Researcher: The site on this Holliday junction resolvase from a Candidatus Pacearchaeota archaeon asks a binder to satisfy the backbone of an exposed strand edge, cover a greasy patch and accommodate the charges around it. I have a 67-residue minibinder to start from.

The target is MIIHLGHLPDRDLSPNKRLHHMKLYKAKDAAKELAIAKIREQGRPKQPLDWAHIAITWVAKDKRRRDIDNLMASMKPYLDALVAEGVIADDSADHVTYSLRYERGTQEDTIIEINEEGRG

The starting binder is SDSLFEFVLNLARRSGSSRLAELALMLYRMRRAIESGEDSVTVNFSGAVFEAFDRAAEEMEEEEEES

In silico complex, binder last:
Amino acid sequence: MIIHLGHLPDRDLSPNKRLHHMKLYKAKDAAKELAIAKIREQGRPKQPLDWAHIAITWVAKDKRRRDIDNLMASMKPYLDALVAEGVIADDSADHVTYSLRYERGTQEDTIIEINEEGRG
Amino acid sequence: SDSLFEFVLNLARRSGSSRLAELALMLYRMRRAIESGEDSVTVNFSGAVFEAFDRAAEEMEEEEEES
């Protein structure tokens, strides 16, 4: 299963920003809602996966320094969306492993690939 | 410091946690690759390391709110 979010995570997700609680909540909620919409467009498996390897790729246009903190912080809203939509049954430590990739490209994107193979 | 990497590094030093030390190294490697203009970088990590990240990010958010 592969999901394209169409942009990089919102900078307001960074844990080191001094944001009003409502702005942070809105940023987290918006990230989760976008992921839910993209999961529904793609279609979900008939049964939630009991174990998954989750590969996230951030594709950046190459002009700006990127804040790794907001890229990392965006993962939890996306994982919550996967659980909420029944793609994976559980995102606790024993149910998931991760690959995280940053690369340069011509169009910004966040790509989430969910695989059940490669359980280690 | 005001970055998650430096927050995690300091927390690893205070706690002696090897999990947090692993996370700090991972964050450092990604940050160096991005800042140096490399075409790509990939890191792999367990669910347990991600749980440590998630807790560290929450603690950092709480400390920023209190300051």

Modeller: Nothing here has been assayed: structures and effects on binding are all predictions. The binder's strand pairs with the target's edge, from around Y98 to R104, and its helices cover the neighbouring surface. Each variant is compared with the parent, the best design so far.

Researcher: The binder's D54, in helix 3, only grazes the target's K76. How would D54M change engagement?

Modeller: It weakens predicted engagement. The methionine rests against the target's A73, but contacts shift elsewhere, and the binder's N-terminal end loses its hold on the target's P15 and N16. Removing a negative charge near a lysine may also cost something.

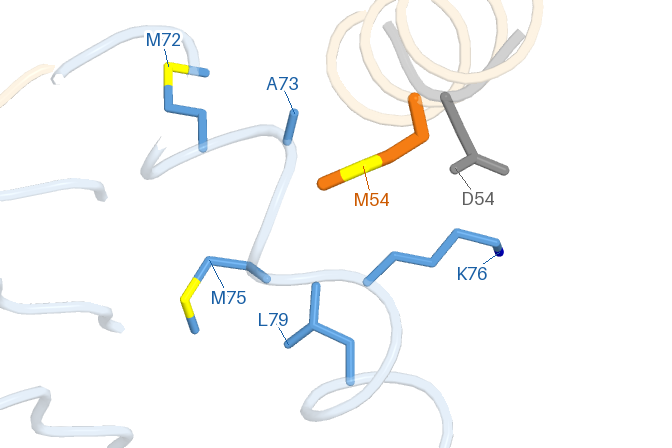
D54M near the target's M72, A73, M75, K76 and L79, with the old side chain gray, the new one orange and target residues blue. Each close-up shows one of several predicted models, with close polar atoms joined by dashes; the description keeps to bonds found in a majority of the models.

Researcher: The binder's D39, in the loop before its strand, hydrogen bonds backbone to backbone with the target's R104. Is binding worse or better with D39P?

Modeller: Neither, by prediction. The bond survives. Proline has no amide hydrogen to donate, so this position presumably bonds through its carbonyl.

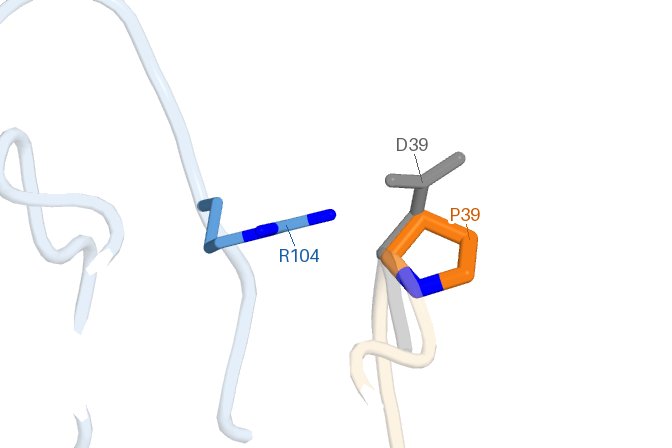
D39P beside the target's R104.

Researcher: S1, at the binder's tip, has no steady target contact. Would you call S1Q better, worse or a tie?

Modeller: A predicted tie. Glutamine finds no lasting partner either, as one might expect at a loose end.

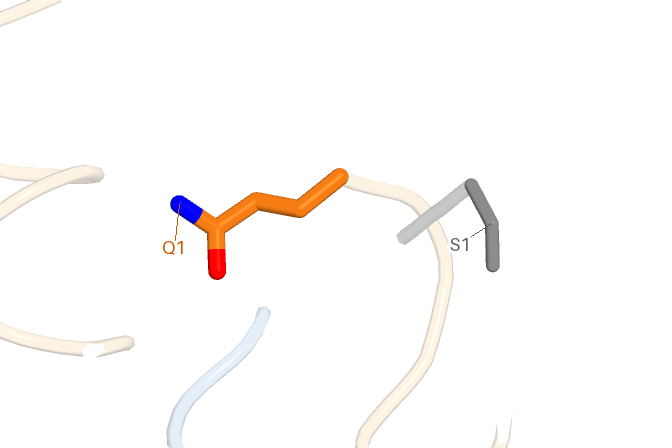
S1Q, with the old binder laid onto the new pose and no target residue close enough to draw.

Researcher: E61, in the binder's helix 3, lies against the target's P15 and L24 and forms a salt bridge with K28. What does E61Q do to engagement?

Modeller: Predicted engagement stays about the same. Glutamine loses the salt bridge and just brushes L24, so that charge pair appears dispensable here.

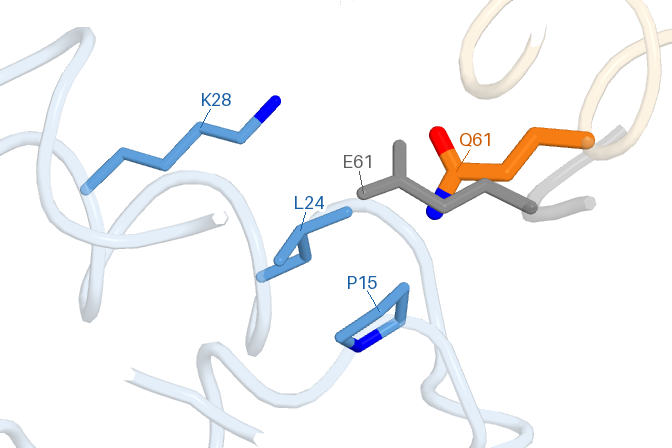
E61Q with the target's P15, L24 and K28.

Researcher: The binder's loop residue G37 lightly touches the target's R104. Is G37M worse or better?

Modeller: Far worse in the prediction, and the binder can no longer be placed reliably, so there are no contacts to interpret. Glycine allows backbone angles that other residues resist, and the turn into the strand may need them.

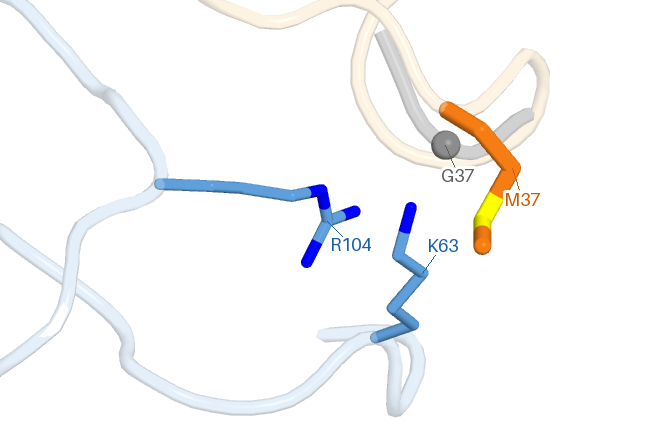
G37M with the target's K63 and R104.

Researcher: E65, near the binder's C-terminus, skims the target's H21. Better, worse or a tie for E65K?

Modeller: A computed tie. Lysine makes no steady contact, which suggests that the charge at this fringe position matters little.

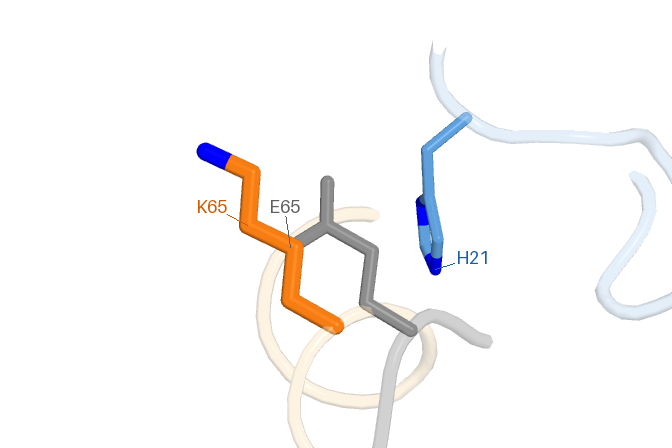
E65K near the target's H21, with the old binder laid onto the new pose.

Researcher: Take D39H and E64L together. The binder's D39 has that backbone bond to the target's R104, and its E64, in helix 3, forms a salt bridge with the target's R18. How does engagement change?

Modeller: It is essentially unchanged in the model. Histidine keeps the backbone bond and leans on R104, while leucine trades the salt bridge for packing against the target's N16 and R18. The two effects can't be separated here.

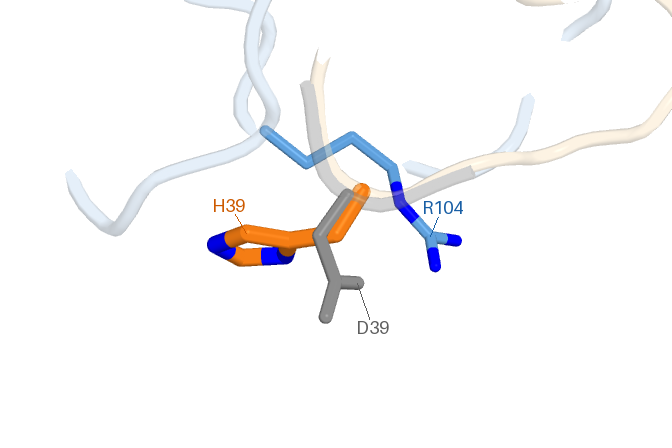
D39H, from the double mutant, beside the target's R104.

Researcher: Back at the binder's G37, with its glancing contact to the target's R104, is binding worse or better with G37Y?

Modeller: Predicted binding is far worse, with no trustworthy placement. Both a flexible side chain and an aromatic one fare badly, which points to a need for glycine's backbone freedom or small size.

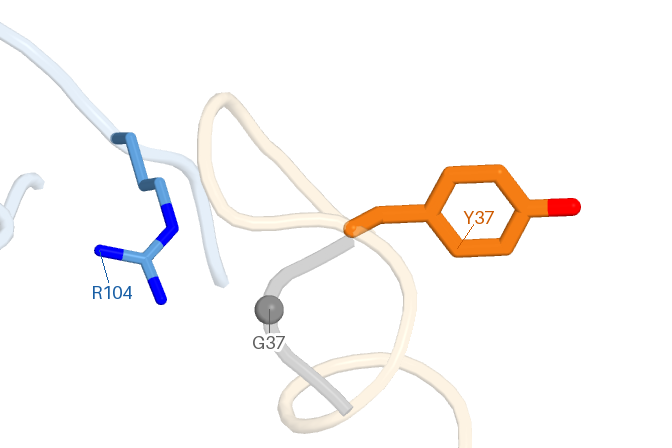
G37Y near the target's R104, with the variant laid onto the parent's pose.

Researcher: E64K reverses the binder's charge in the salt bridge with the target's R18. Better, worse or a tie?

Modeller: The model gives a tie. Lysine only brushes the target's P15 and N16. This salt bridge, too, seems to contribute little overall.

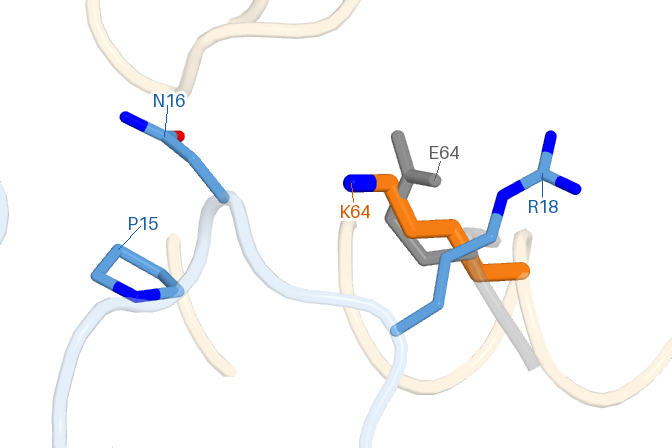
E64K with the target's P15, N16 and R18.

Researcher: The binder's F50, in helix 3, nestles among the target's M75, K76, L79 and Y98. How would F50D affect engagement?

Modeller: It greatly weakens predicted engagement, leaving no dependable pose. The likely cause is that a large ring gives way to a small carboxylate, which is costly to bury in a mostly nonpolar patch.

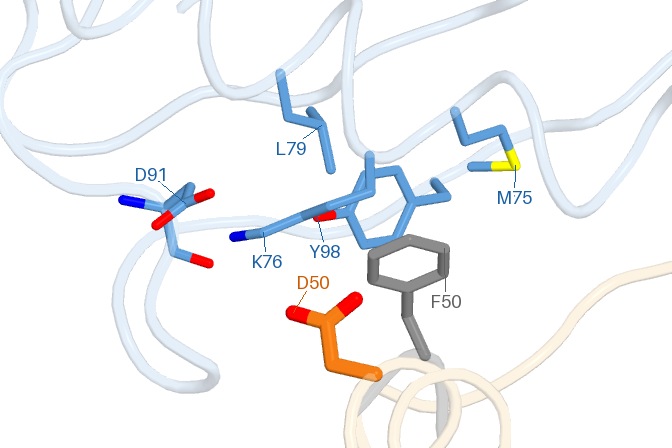
F50D among the target's M75, K76, L79, D91 and Y98, with the variant laid onto the parent's pose.

Researcher: F45, on the binder's strand, contacts the target's M75, Y98 and L100 and pairs with the backbone of Y98. Is F45M worse or better?

Modeller: Better, by prediction, so it becomes the parent. Methionine keeps those contacts, and the binder's V43 now reaches the target's L100. A flexible hydrophobic chain may let the strands settle together more easily than a rigid ring does.

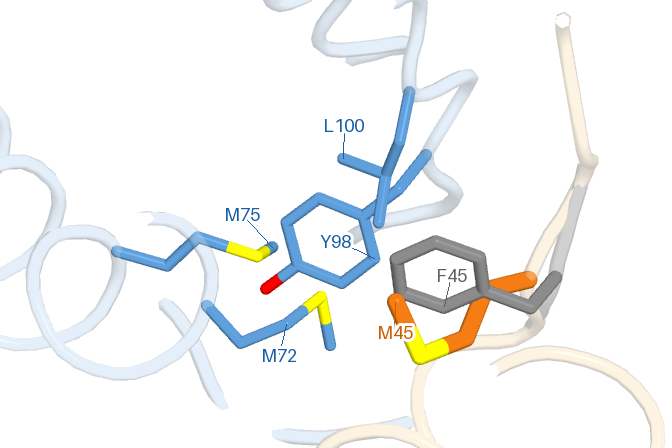
F45M with the target's M72, M75, Y98 and L100.

Researcher: The binder's E51, in helix 3, sits against the target's A93 and hydrogen bonds to its backbone. Is E51N better, worse or a tie?

Modeller: A predicted tie. The shorter asparagine loses the bond and hardly reaches A93, so the bond looks optional.

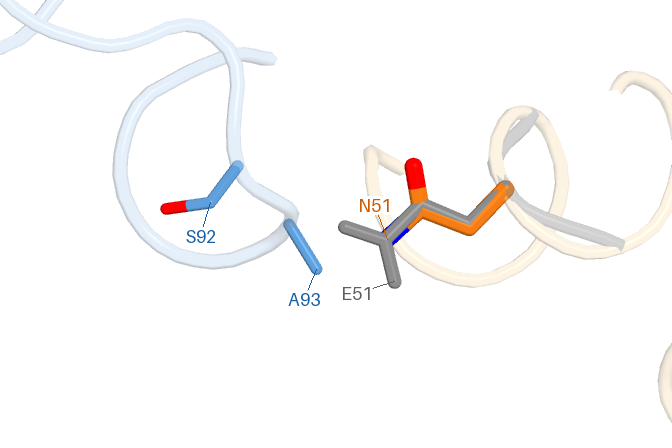
E51N beside the target's S92 and A93.

Researcher: D2, in the binder's opening loop, makes a backbone hydrogen bond to the target's N16. What happens to engagement with D2G?

Modeller: It weakens in the model. The bond goes, the binder's M45 and F50 slip off the target's M75, and its R31 approaches the target's like-charged R65. Other variants lose that bond without penalty, so added flexibility or the wider shift is a likelier cause.

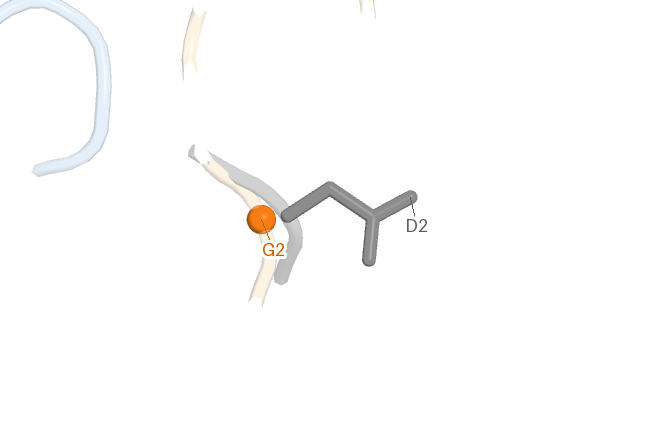
D2G, with no target residue close enough to draw.

Researcher: R31, in the binder's helix 2, has only a faint contact with the target's I68. Is binding worse or better with R31K?

Modeller: Neither, as computed. Lysine keeps the charge and makes no steady contact, so there is probably little to lose in this parent.

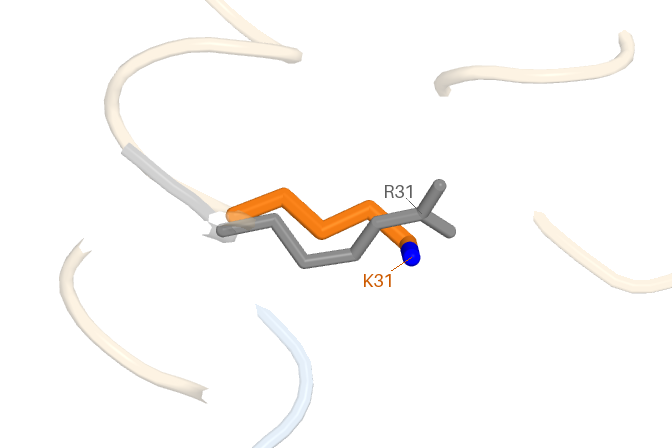
R31K, with no target residue near enough to be shown.

Researcher: The binder's E61 still meets the target's P15, L24 and K28. Better, worse or a tie for E61D?

Modeller: Worse, the model predicts. Aspartate keeps P15 but loses L24 and the salt bridge. Since glutamine was tolerated in the earlier parent, side-chain length may matter more than charge, and aspartate is also less suited to a helix.

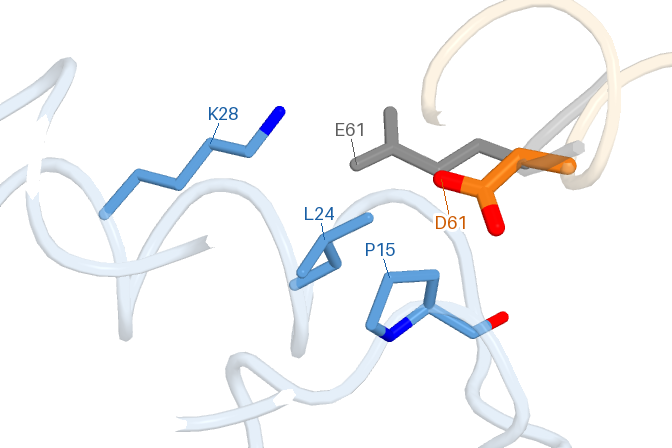
E61D with the target's P15, L24 and K28.

Researcher: How would E51R change engagement, given the binder glutamate's packing and hydrogen bond at the target's A93?

Modeller: It weakens predicted engagement. Arginine finds no steady partner, and the binder's M30 and M45 lose the target's W58 and M75, respectively. Asparagine gave up the hydrogen bond harmlessly, so bulk or positive charge is the likelier problem.

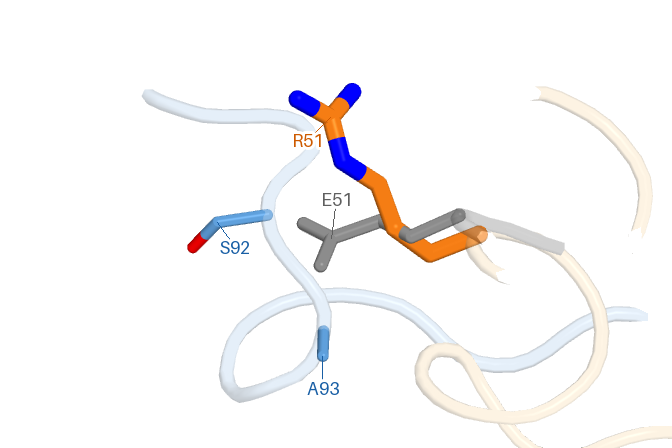
E51R beside the target's S92 and A93.

Researcher: In the binder's helix 3, M60 lies against the target's P15 and N16, and E65 skims H21. Is binding worse or better with M60Y and E65A together?

Modeller: Predicted binding is better, and both mutations join F45M in the parent. Tyrosine rests on P15 and alanine settles against H21, while the binder's F5 gains a backbone hydrogen bond to the target's D69. Aromatic rings stack well on proline and alanine favors helices, but neither mutation can be credited alone.

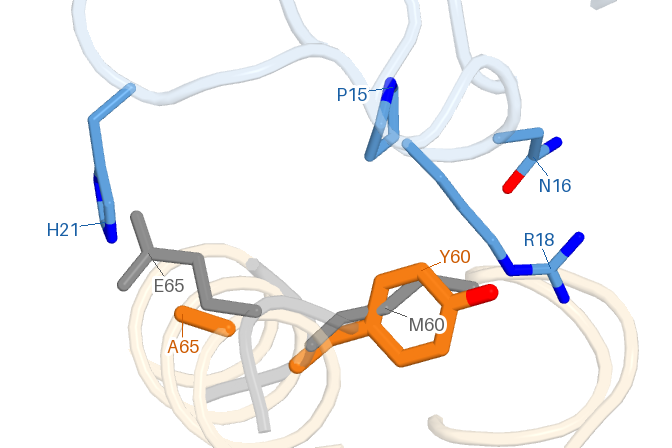
M60Y and E65A with the target's P15, N16, R18 and H21.

Researcher: In this parent the binder's E64 still forms its salt bridge with the target's R18. Is E64L alone better, worse or a tie?

Modeller: Better in the prediction, and it is kept. Leucine lies along the target's P15, N16 and K17, and the binder's E61 regains P15. Covering this loop apparently outweighs an exposed salt bridge. The same mutation tied when paired with D39H in the starting design, so its benefit may depend on the other residues present.

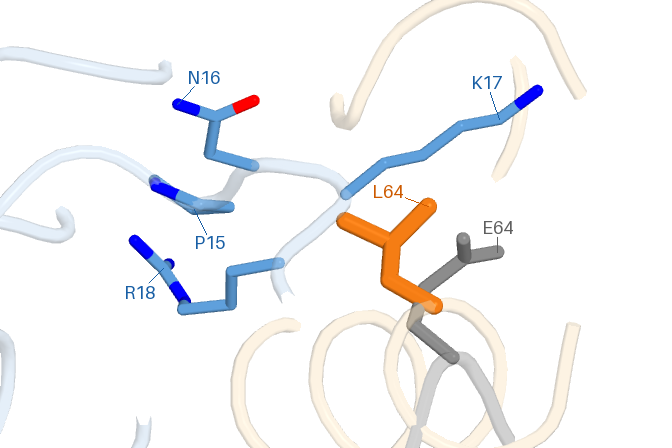
E64L with the target's P15, N16, K17 and R18.

Researcher: Which design comes out best overall?

Modeller: The one carrying F45M, M60Y, E64L and E65A. It is predicted to bind far better than the start, and its modelled interface is confident.

Its sequence is SDSLFEFVLNLARRSGSSRLAELALMLYRMRRAIESGEDSVTVNMSGAVFEAFDRAAEEYEEELAES

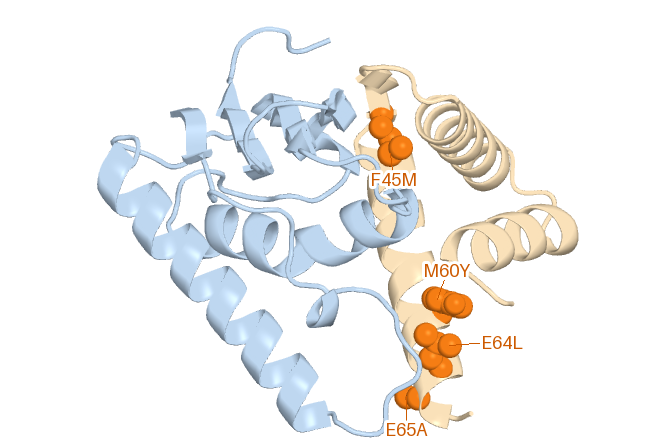
The final complex, with the target pale blue, the binder pale orange and the side chains that differ from the start as orange spheres.

Researcher: So what does this target want from a binder?

Modeller: The predictions favor a backbone that pairs with the target's edge from V96 to R104, through binder positions 39, 41, 43, 45 and 47, with glycine kept at 37 in the preceding turn. Beside that, they favor hydrophobic cover for the target's M72, L79, Y98 and L100, with phenylalanine at binder position 50 and methionine at 45. The binder's L27, M30, I34 and F53 extend that cover, though none is varied here.

At the target's P15 loop, the favored arrangement is leucine at binder position 64, alongside tyrosine at 60 and alanine at 65, which are only assessed as a pair. Position 61 seems to need the length of glutamate or glutamine. The salt bridges to the target's R18 and K28 appear negotiable.

The predictions argue against bulky residues at binder position 37, aspartate at 50 or 61, arginine at 51, methionine at 54 and glycine at 2.